Student: The target is AvrRpt2, a cysteine protease avirulence protein from Burkholderia, and the site combines helices, a short strand and neighbouring loops.

The target sequence is: MVDVRLNVPMVDQSGVKKTKSGSKALKNACWYAAACMVSYFHRPGPRLGIPALWRADQGLPSSRIPDLCAVEGLMVLNQPTSITPEWLAKVLTDFGPIWAAGKFLDRPDESDTEIGHVIVVTGIRQRIVHYNDPEGLPARTMLLSTLDTGRHQPDGLLVKAPDCY

The starting nanobody is: EVQLVESGGGLVQPGGSLTLSCAASGFTVPLYLMAWYRQAPGKKRELVAGIFTDGDGAYMDSVKGRFTISRDNAKNSVYLQMNSLRAEDTAVYYCATYIVNRLIDKFVWGQGTLVTVSS

The two are predicted to dock like this:
């Protein structure tokens, strides 16, 4: 039986400067907070590199994913045609939590980017995915099928690169 | 095909300066974020500085005000000017980028250049 659970520090995107348009700023900060969670799992402490990519009130376009990888020591996973519990458990075990972009909002996506909302996958038990949502929602769950159909392809799943912190 | 070659490391006293160079081949440097990482003994590689495609530089807090990243597009090269060096800056320094295109999806690293800061 597949059962992997990682203790991933929660980073809340609401810590970004708030305005009257705070919901848009919160949405645009999800990729940033998610990258922080992945990095802090591997080395708790001050943020490393990510602030240089932060542009207030802007989301991360897919064309900037290589920049995020280069500056934060992340790499793009080669995504399978279908995500299985065994594949996800092995990725979590070998690489740690997963920065996952996709159609993961329960409301209309107001972003103009194709990568959607970003969450952090923290575990898998049987076919139930565990994740943290940067909107201040730790310890969430979804069906594996929801992750599998919603994930952005080909570059929407990132992990910490093995040689990097 | 894709290569990064670092140079310019050496022994320097605290407070001294060094300029590291990174010569790139097999891709066009201004099209990618280029970064310097360093690895102290017994530690994993950590980011030092990056230069974005628009030329904007970014630095870890520990090196801000002391280090400057730059590039020379004509020479397809990236530089790290290191001033006011400290013992804690001792490490192997690596030039790096992450290339994602139809053919390549990986980190690319150089072989590294050693910087030793010692009195």
């Amino acid at each position: 039986m597949v059962d992997v659970r990682l203790n991933v520090p929660m980073v809340d995107q609401s810590g970004v400067k708030k305005t009257k348009s705070g919901s848009k700023a919160l949405k645009n900060a999800c990729w940033y907070a998610a990258a922080c969670m992945v990095s802090y799992f591997h080395r708790p402490g001050p943020r490393l590199g990510i602030p240089a990519l932060w542009r207030a009130d802007q989301g991360l376009p897919s064309s900037r994913i290589p920049d995020l990888c280069a500056v934060e020591g992340l790499m793009v996973l080669n995504q399978p045609t279908s995500i299985t519990p065994e594949w996800l458990a092995k990725v979590l075990t070998d690489f740690g939590p997963i920065w996952a972009a996709g159609k993961f909002l329960d409301r209309p996506d107001e972003s103009d980017t194709e990568i959607g909302h970003v969450i952090v996958v923290t575990g898998i038990r049987q076919r139930i995915v565990h994740y943290n949502d940067p909107e201040g929602l730790p310890a969430r769950t979804m069906l594996l099928s929801t992750l599998d159909t919603g994930r952005h392809q080909p570059d929407g799943l990132l992990v910490k690169a093995p040689d990097c912190y | 095909e894709v290569q990064l070659v670092e140079s310019g490391g050496g022994l320097v006293q605290p407070g001294g300066s060094l300029t590291l160079s990174c010569a790139a081949s097999g891709f066009t440097v201004p099209l990618y974020l280029m970064a310097w990482y360093r690895q102290a003994p017994g530690k994993k590689r950590e980011l030092v500085a990056g230069i974005f495609t628009d030329g904007d530089g970014a630095y870890m807090d520990s090196v801000k005000g002391r280090f400057t990243i730059s590039r020379d597009n004509a020479k397809n090269s990236v530089y790290l000017q290191m001033n006011s060096l400290r013992a804690e800056d001792t490490a192997v320094y690596y030039c790096a980028t992450y290339i994602v295109n139809r053919l390549i999806d990986k980190f690319v690293w150089g072989q590294g250049t050693l910087v030793t800061v010692s009195s």

How do they meet?

Tutor: All structures and effects on binding here are computed, not measured. Numbering runs sequentially along each chain, without an antibody scheme. The binder's CDR loops cover the target's P66 to V76 stretch and its A52 and L53, while framework residues also reach the target's C-terminal tail. Each candidate is built on and compared with the reference, the best design so far.

Student: Estimate whether Y98T with F107L improves, impairs or maintains binding.

Tutor: The pair is predicted to impair it severely. In CDR3, Y98 lies against target C69, A70, M75 and V76 and hydrogen-bonds to the V76 backbone, while F107 meets target A70, G73, A161 and C164. The variant has no reliable placement. Smaller side chains may leave that surface uncovered, but neither mutation can be blamed alone.

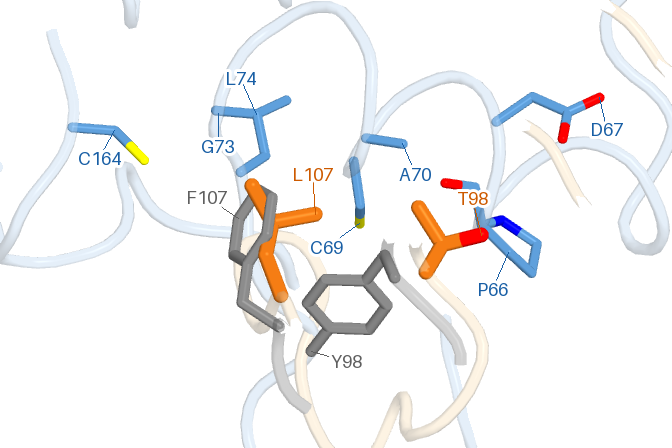
Y98T and F107L overlaid on the earlier pose near target C69, A70 and C164, with old side chains gray, new ones orange and target residues blue. The close-ups each come from a single predicted structure, whose polar contacts are dashed; the text goes by what most predictions agree on, which may be fewer bonds.

Student: Is T28I likely to hurt the interaction?

Tutor: No, the predicted interaction stays about the same. Neither side chain at this CDR1 position keeps contact with the target, and the reference stands.

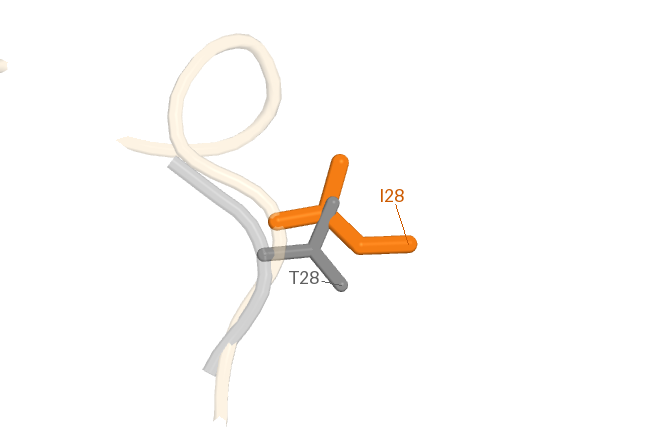
T28I, with no target residue close enough to draw.

Student: Would L33R compromise the binder's hold?

Tutor: Yes, the modelled hold is far weaker. L33 in CDR1 rests against target D67 and V71, and with arginine the binder cannot be placed confidently. Despite the nearby acid, a long, charged side chain probably fits badly beside that valine.

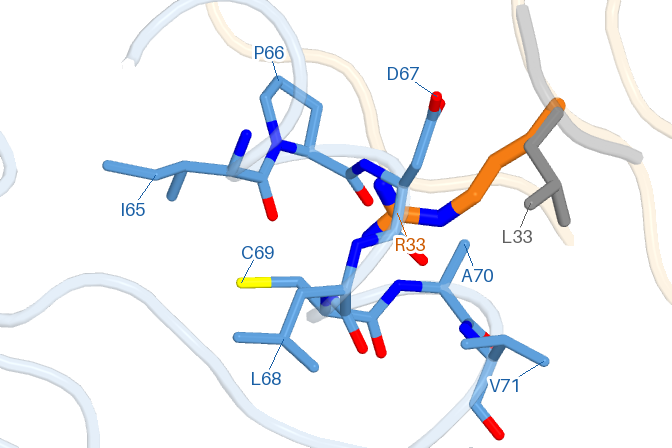
L33R overlaid on the earlier pose near target D67, A70 and V71.

Student: Might the F52W variant bind more poorly?

Tutor: Yes, much poorer binding is expected. The binder's F52, in CDR2, sits on target A52 and L53, whereas tryptophan yields no dependable binding geometry. Its larger ring may not fit this hydrophobic patch.

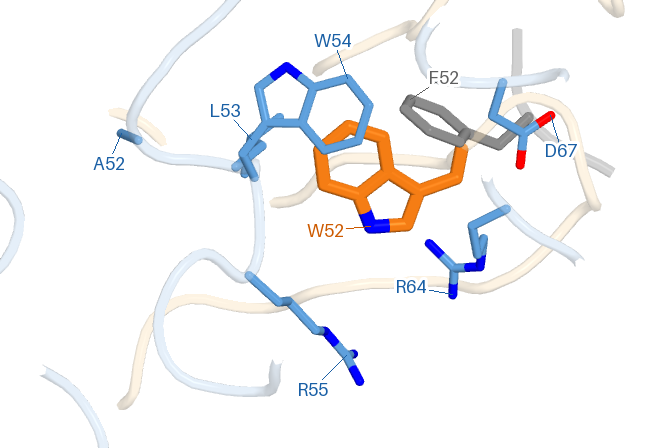
F52W beside target A52, L53 and R64.

Student: Where does A58S land relative to the reference?

Tutor: Far below it in the predictions. A58 in CDR2 only grazes target A52, yet the serine variant has no convincing pose. A hydroxyl may be unwelcome there, though so slight a contact hardly explains the drop.

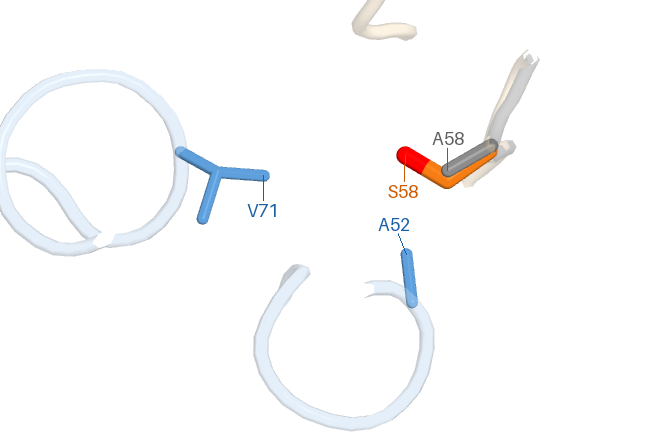
A58S overlaid on the earlier pose near target A52 and V71.

Student: After D105N, how well does the nanobody bind?

Tutor: Better than before, by prediction. D105 in CDR3 just brushes target V76, while asparagine hydrogen-bonds to that residue's backbone. An amide can donate a hydrogen bond where a carboxylate cannot, which plausibly explains the gain. This candidate becomes the reference.

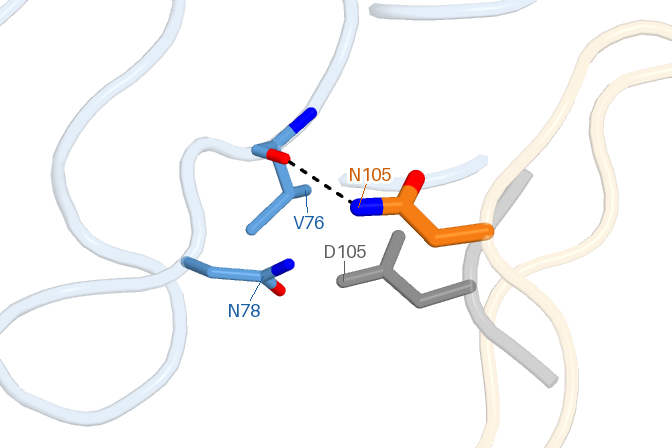
D105N beside target V76 and N78.

Student: Estimate what V100L does to binding.

Tutor: A large improvement is predicted. V100 in CDR3 touches target P66; leucine keeps that contact and reaches target D155 too. The binder's Y37 also gains packing against target A70. The extra carbon seems to fill space that valine leaves open, and V100L joins the reference.

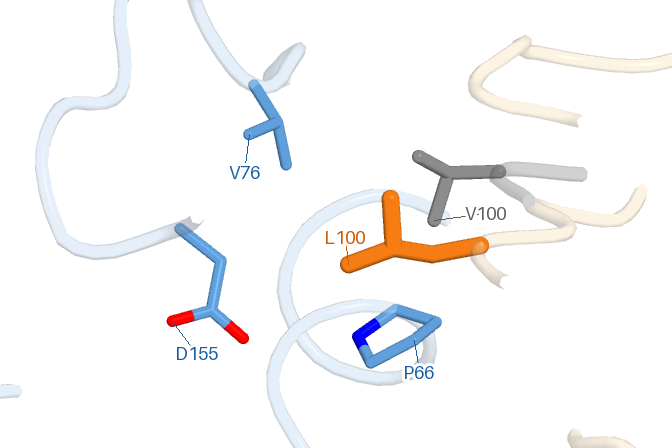
V100L beside target P66, V76 and D155.

Student: Is F52V likely to hurt the interaction?

Tutor: Yes, it is expected to hurt badly. Valine still touches target L53, as phenylalanine does, but contacts shift elsewhere. Although some new ones form, binder Y37 loses its packing on target A70 and its hydrogen bond to G73, and binder K44 leaves target C164. The ring may help seat the whole nanobody.

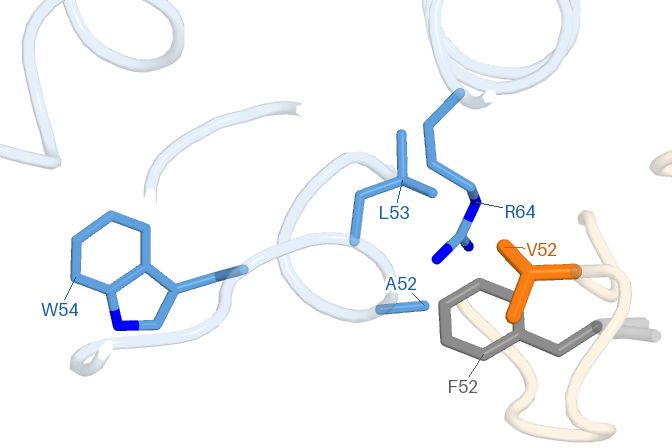
F52V beside target A52, L53 and W54.

Student: Would A58R with L100V compromise the hold?

Tutor: Yes, the computed hold is much weaker. Position 58 trades target I50 and L53 for A52, position 100 loses target D155, and binder L47 loses target I50. Undoing V100L could account for much of this, so arginine's share is unclear.

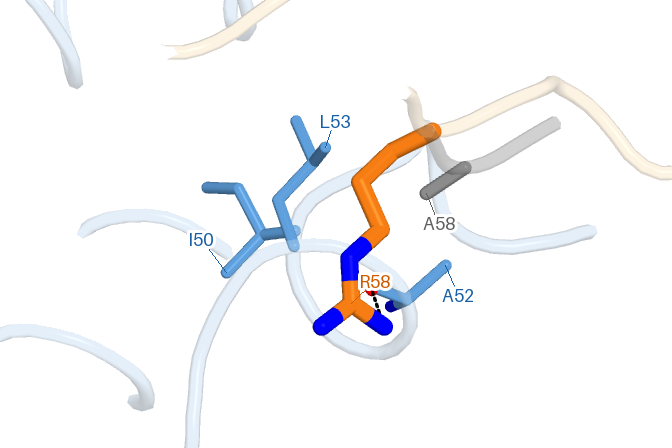
A58R beside target I50, A52 and L53.

Student: Might the variant with L31S and A58L bind more poorly?

Tutor: No, it is predicted to bind better. Position 31 in CDR1 has no lasting contact before or after. A58 touches target I50 and L53, whereas leucine spans target A52 and V71. Binder Y37 and L47 each give up some packing. Bridging those two nonpolar residues may be the benefit, but the mutations are not tested separately. Both enter the reference.

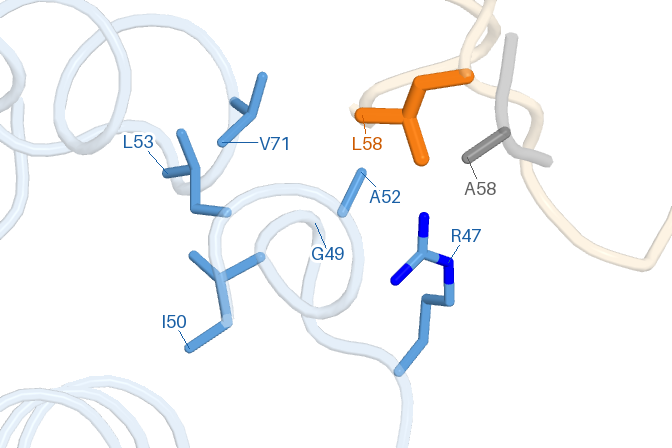
A58L beside target I50, A52, L53 and V71.

Student: Where does F107V land relative to that reference?

Tutor: Far below it, as modelled. F107 lies across target C69, A70, G73 and A161, and the valine variant cannot be placed reliably. Such small residues probably offer a shallow surface suited to a broad ring.

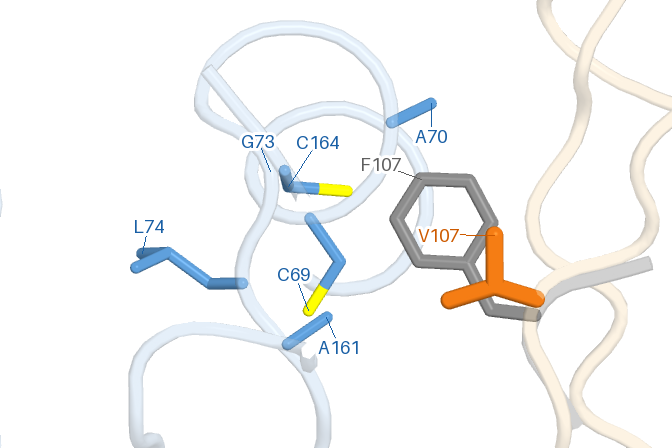
F107V beside target C69, A70, G73 and A161.

Student: After Y59Q and L100Y, how well does it bind?

Tutor: Less well, according to the prediction. Position 59 in CDR2 makes no stable contact either way. Tyrosine at 100 keeps target D155 but exchanges P66 for V76, and binder L58 loses target V71. Leaving the proline may be costly, though Y59Q could also contribute.

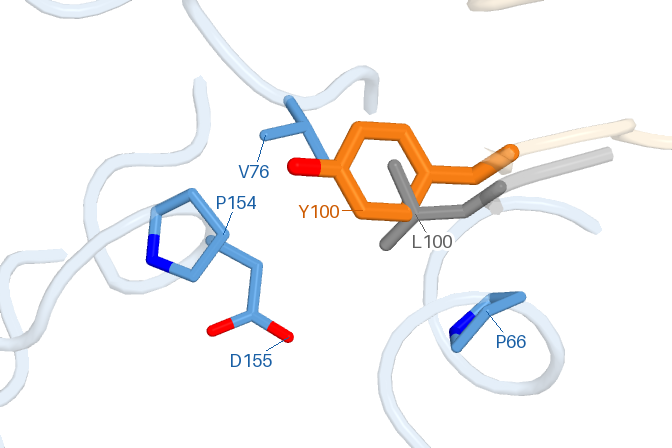
L100Y beside target P66, V76 and D155.

Student: Estimate whether F107G improves, impairs or maintains binding.

Tutor: It is predicted to impair it. Glycine gives up all the ring's packing, and binder L58 shifts from target V71 to L48. This again suggests the ring matters, although the contacts do not explain why glycine costs less than valine.

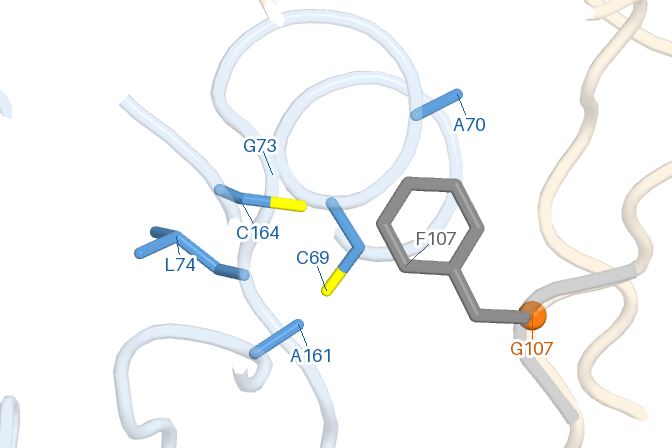
F107G beside target C69, A70, G73 and A161.

Student: Is V29F likely to hurt the interaction?

Tutor: No, the computed interaction is about the same. Neither residue at this CDR1 position steadily engages the target. Binder K44, R45 and F107 pick up contacts with the target's tail, but without a clear benefit, so V29F is not kept.

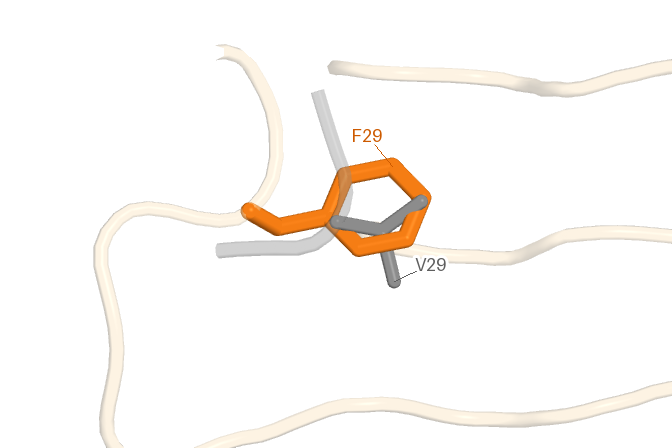
V29F, with no target residue near enough to show.

Student: Would L103Y compromise the hold?

Tutor: Unlikely; the modelled hold is similar. Although it lies in CDR3, position 103 has no persistent target contact as leucine or tyrosine. The reference is unchanged.

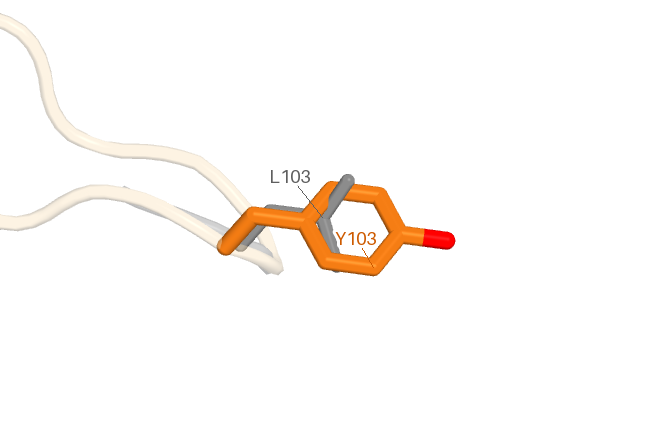
L103Y, with no target residue within drawing range.

Student: Might the L33A variant bind more poorly?

Tutor: No, similar binding is expected. Alanine loses leucine's contact with target V71 but still touches D67 and hydrogen-bonds to it through its own backbone. Binder F52 now reaches target V71, which may compensate. The reference keeps leucine.

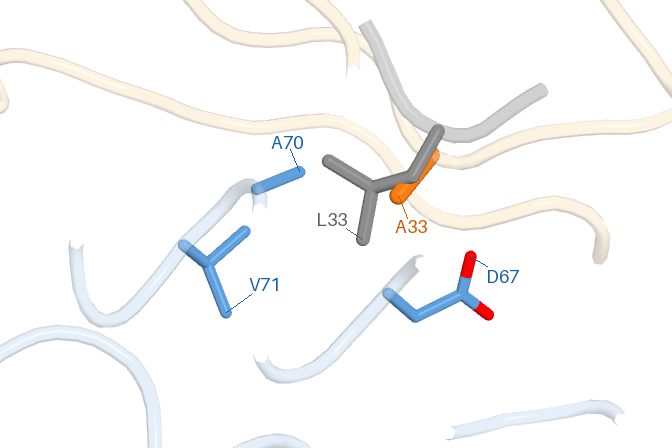
L33A beside target D67, A70 and V71.

Student: Where does L33N with L100W land relative to the reference?

Tutor: It is predicted to fall far below. Asparagine gains a hydrogen bond to target D67 but loses V71. Tryptophan keeps target D155 and leaves P66 for V76 and P154. Binder K44 and R45 also lose contacts with the target's tail. The bulky ring may displace the binder, but the two effects cannot be separated.

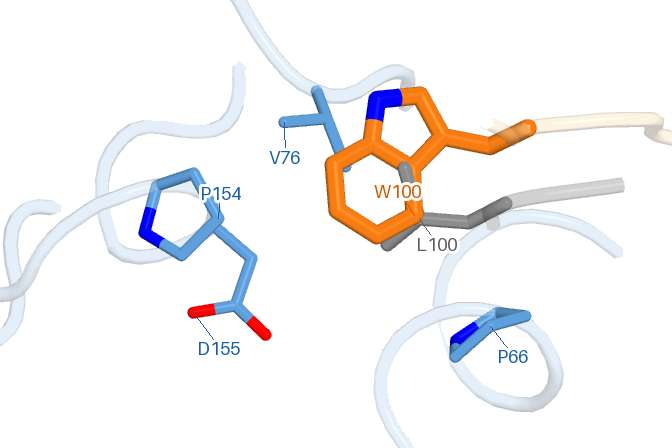
L100W beside target P66, V76, P154 and D155.

Student: Which design ranks highest overall?

Tutor: The one carrying L31S, A58L, V100L and D105N. It is predicted to bind far better than the start, with a confidently modelled interface in which binder N105 also hydrogen-bonds to target N78.

Its sequence is: EVQLVESGGGLVQPGGSLTLSCAASGFTVPSYLMAWYRQAPGKKRELVAGIFTDGDGLYMDSVKGRFTISRDNAKNSVYLQMNSLRAEDTAVYYCATYILNRLINKFVWGQGTLVTVSS

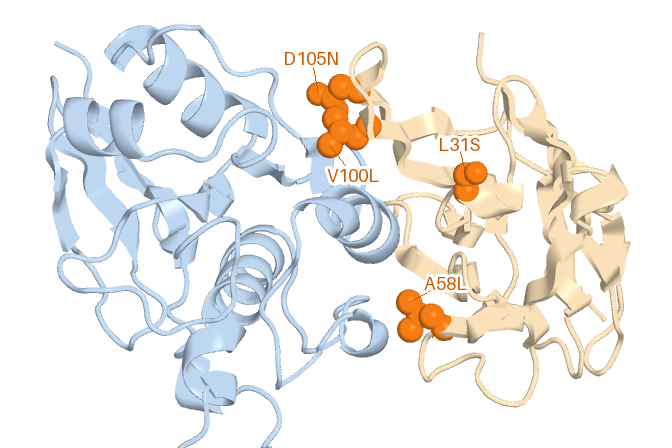
The final complex, with the target pale blue, the binder pale orange and side chains that differ from the start as orange spheres.

Student: What does this target want from a binder?

Tutor: The predictions favor aromatic cover around target C69 and A70, supplied by binder F107 and Y98, though Y98 is never changed alone. They favor leucine at binder position 100, reaching target P66 and D155, and asparagine at 105, bonding to the target's V76 backbone. Near target A52, they favor phenylalanine at binder position 52 and probably a nonpolar residue such as leucine at 58. Position 33 accepts leucine or alanine. The framework, never varied, adds hydrogen bonds from Y37 and R45 to the target's backbone and packing along its tail.

They disfavor shrinking the binder's F107, replacing F52 with valine or tryptophan, and placing arginine at 33, serine at 58 or valine at 100. Large aromatics at 100 also look unfavorable, though that evidence comes only from paired mutations.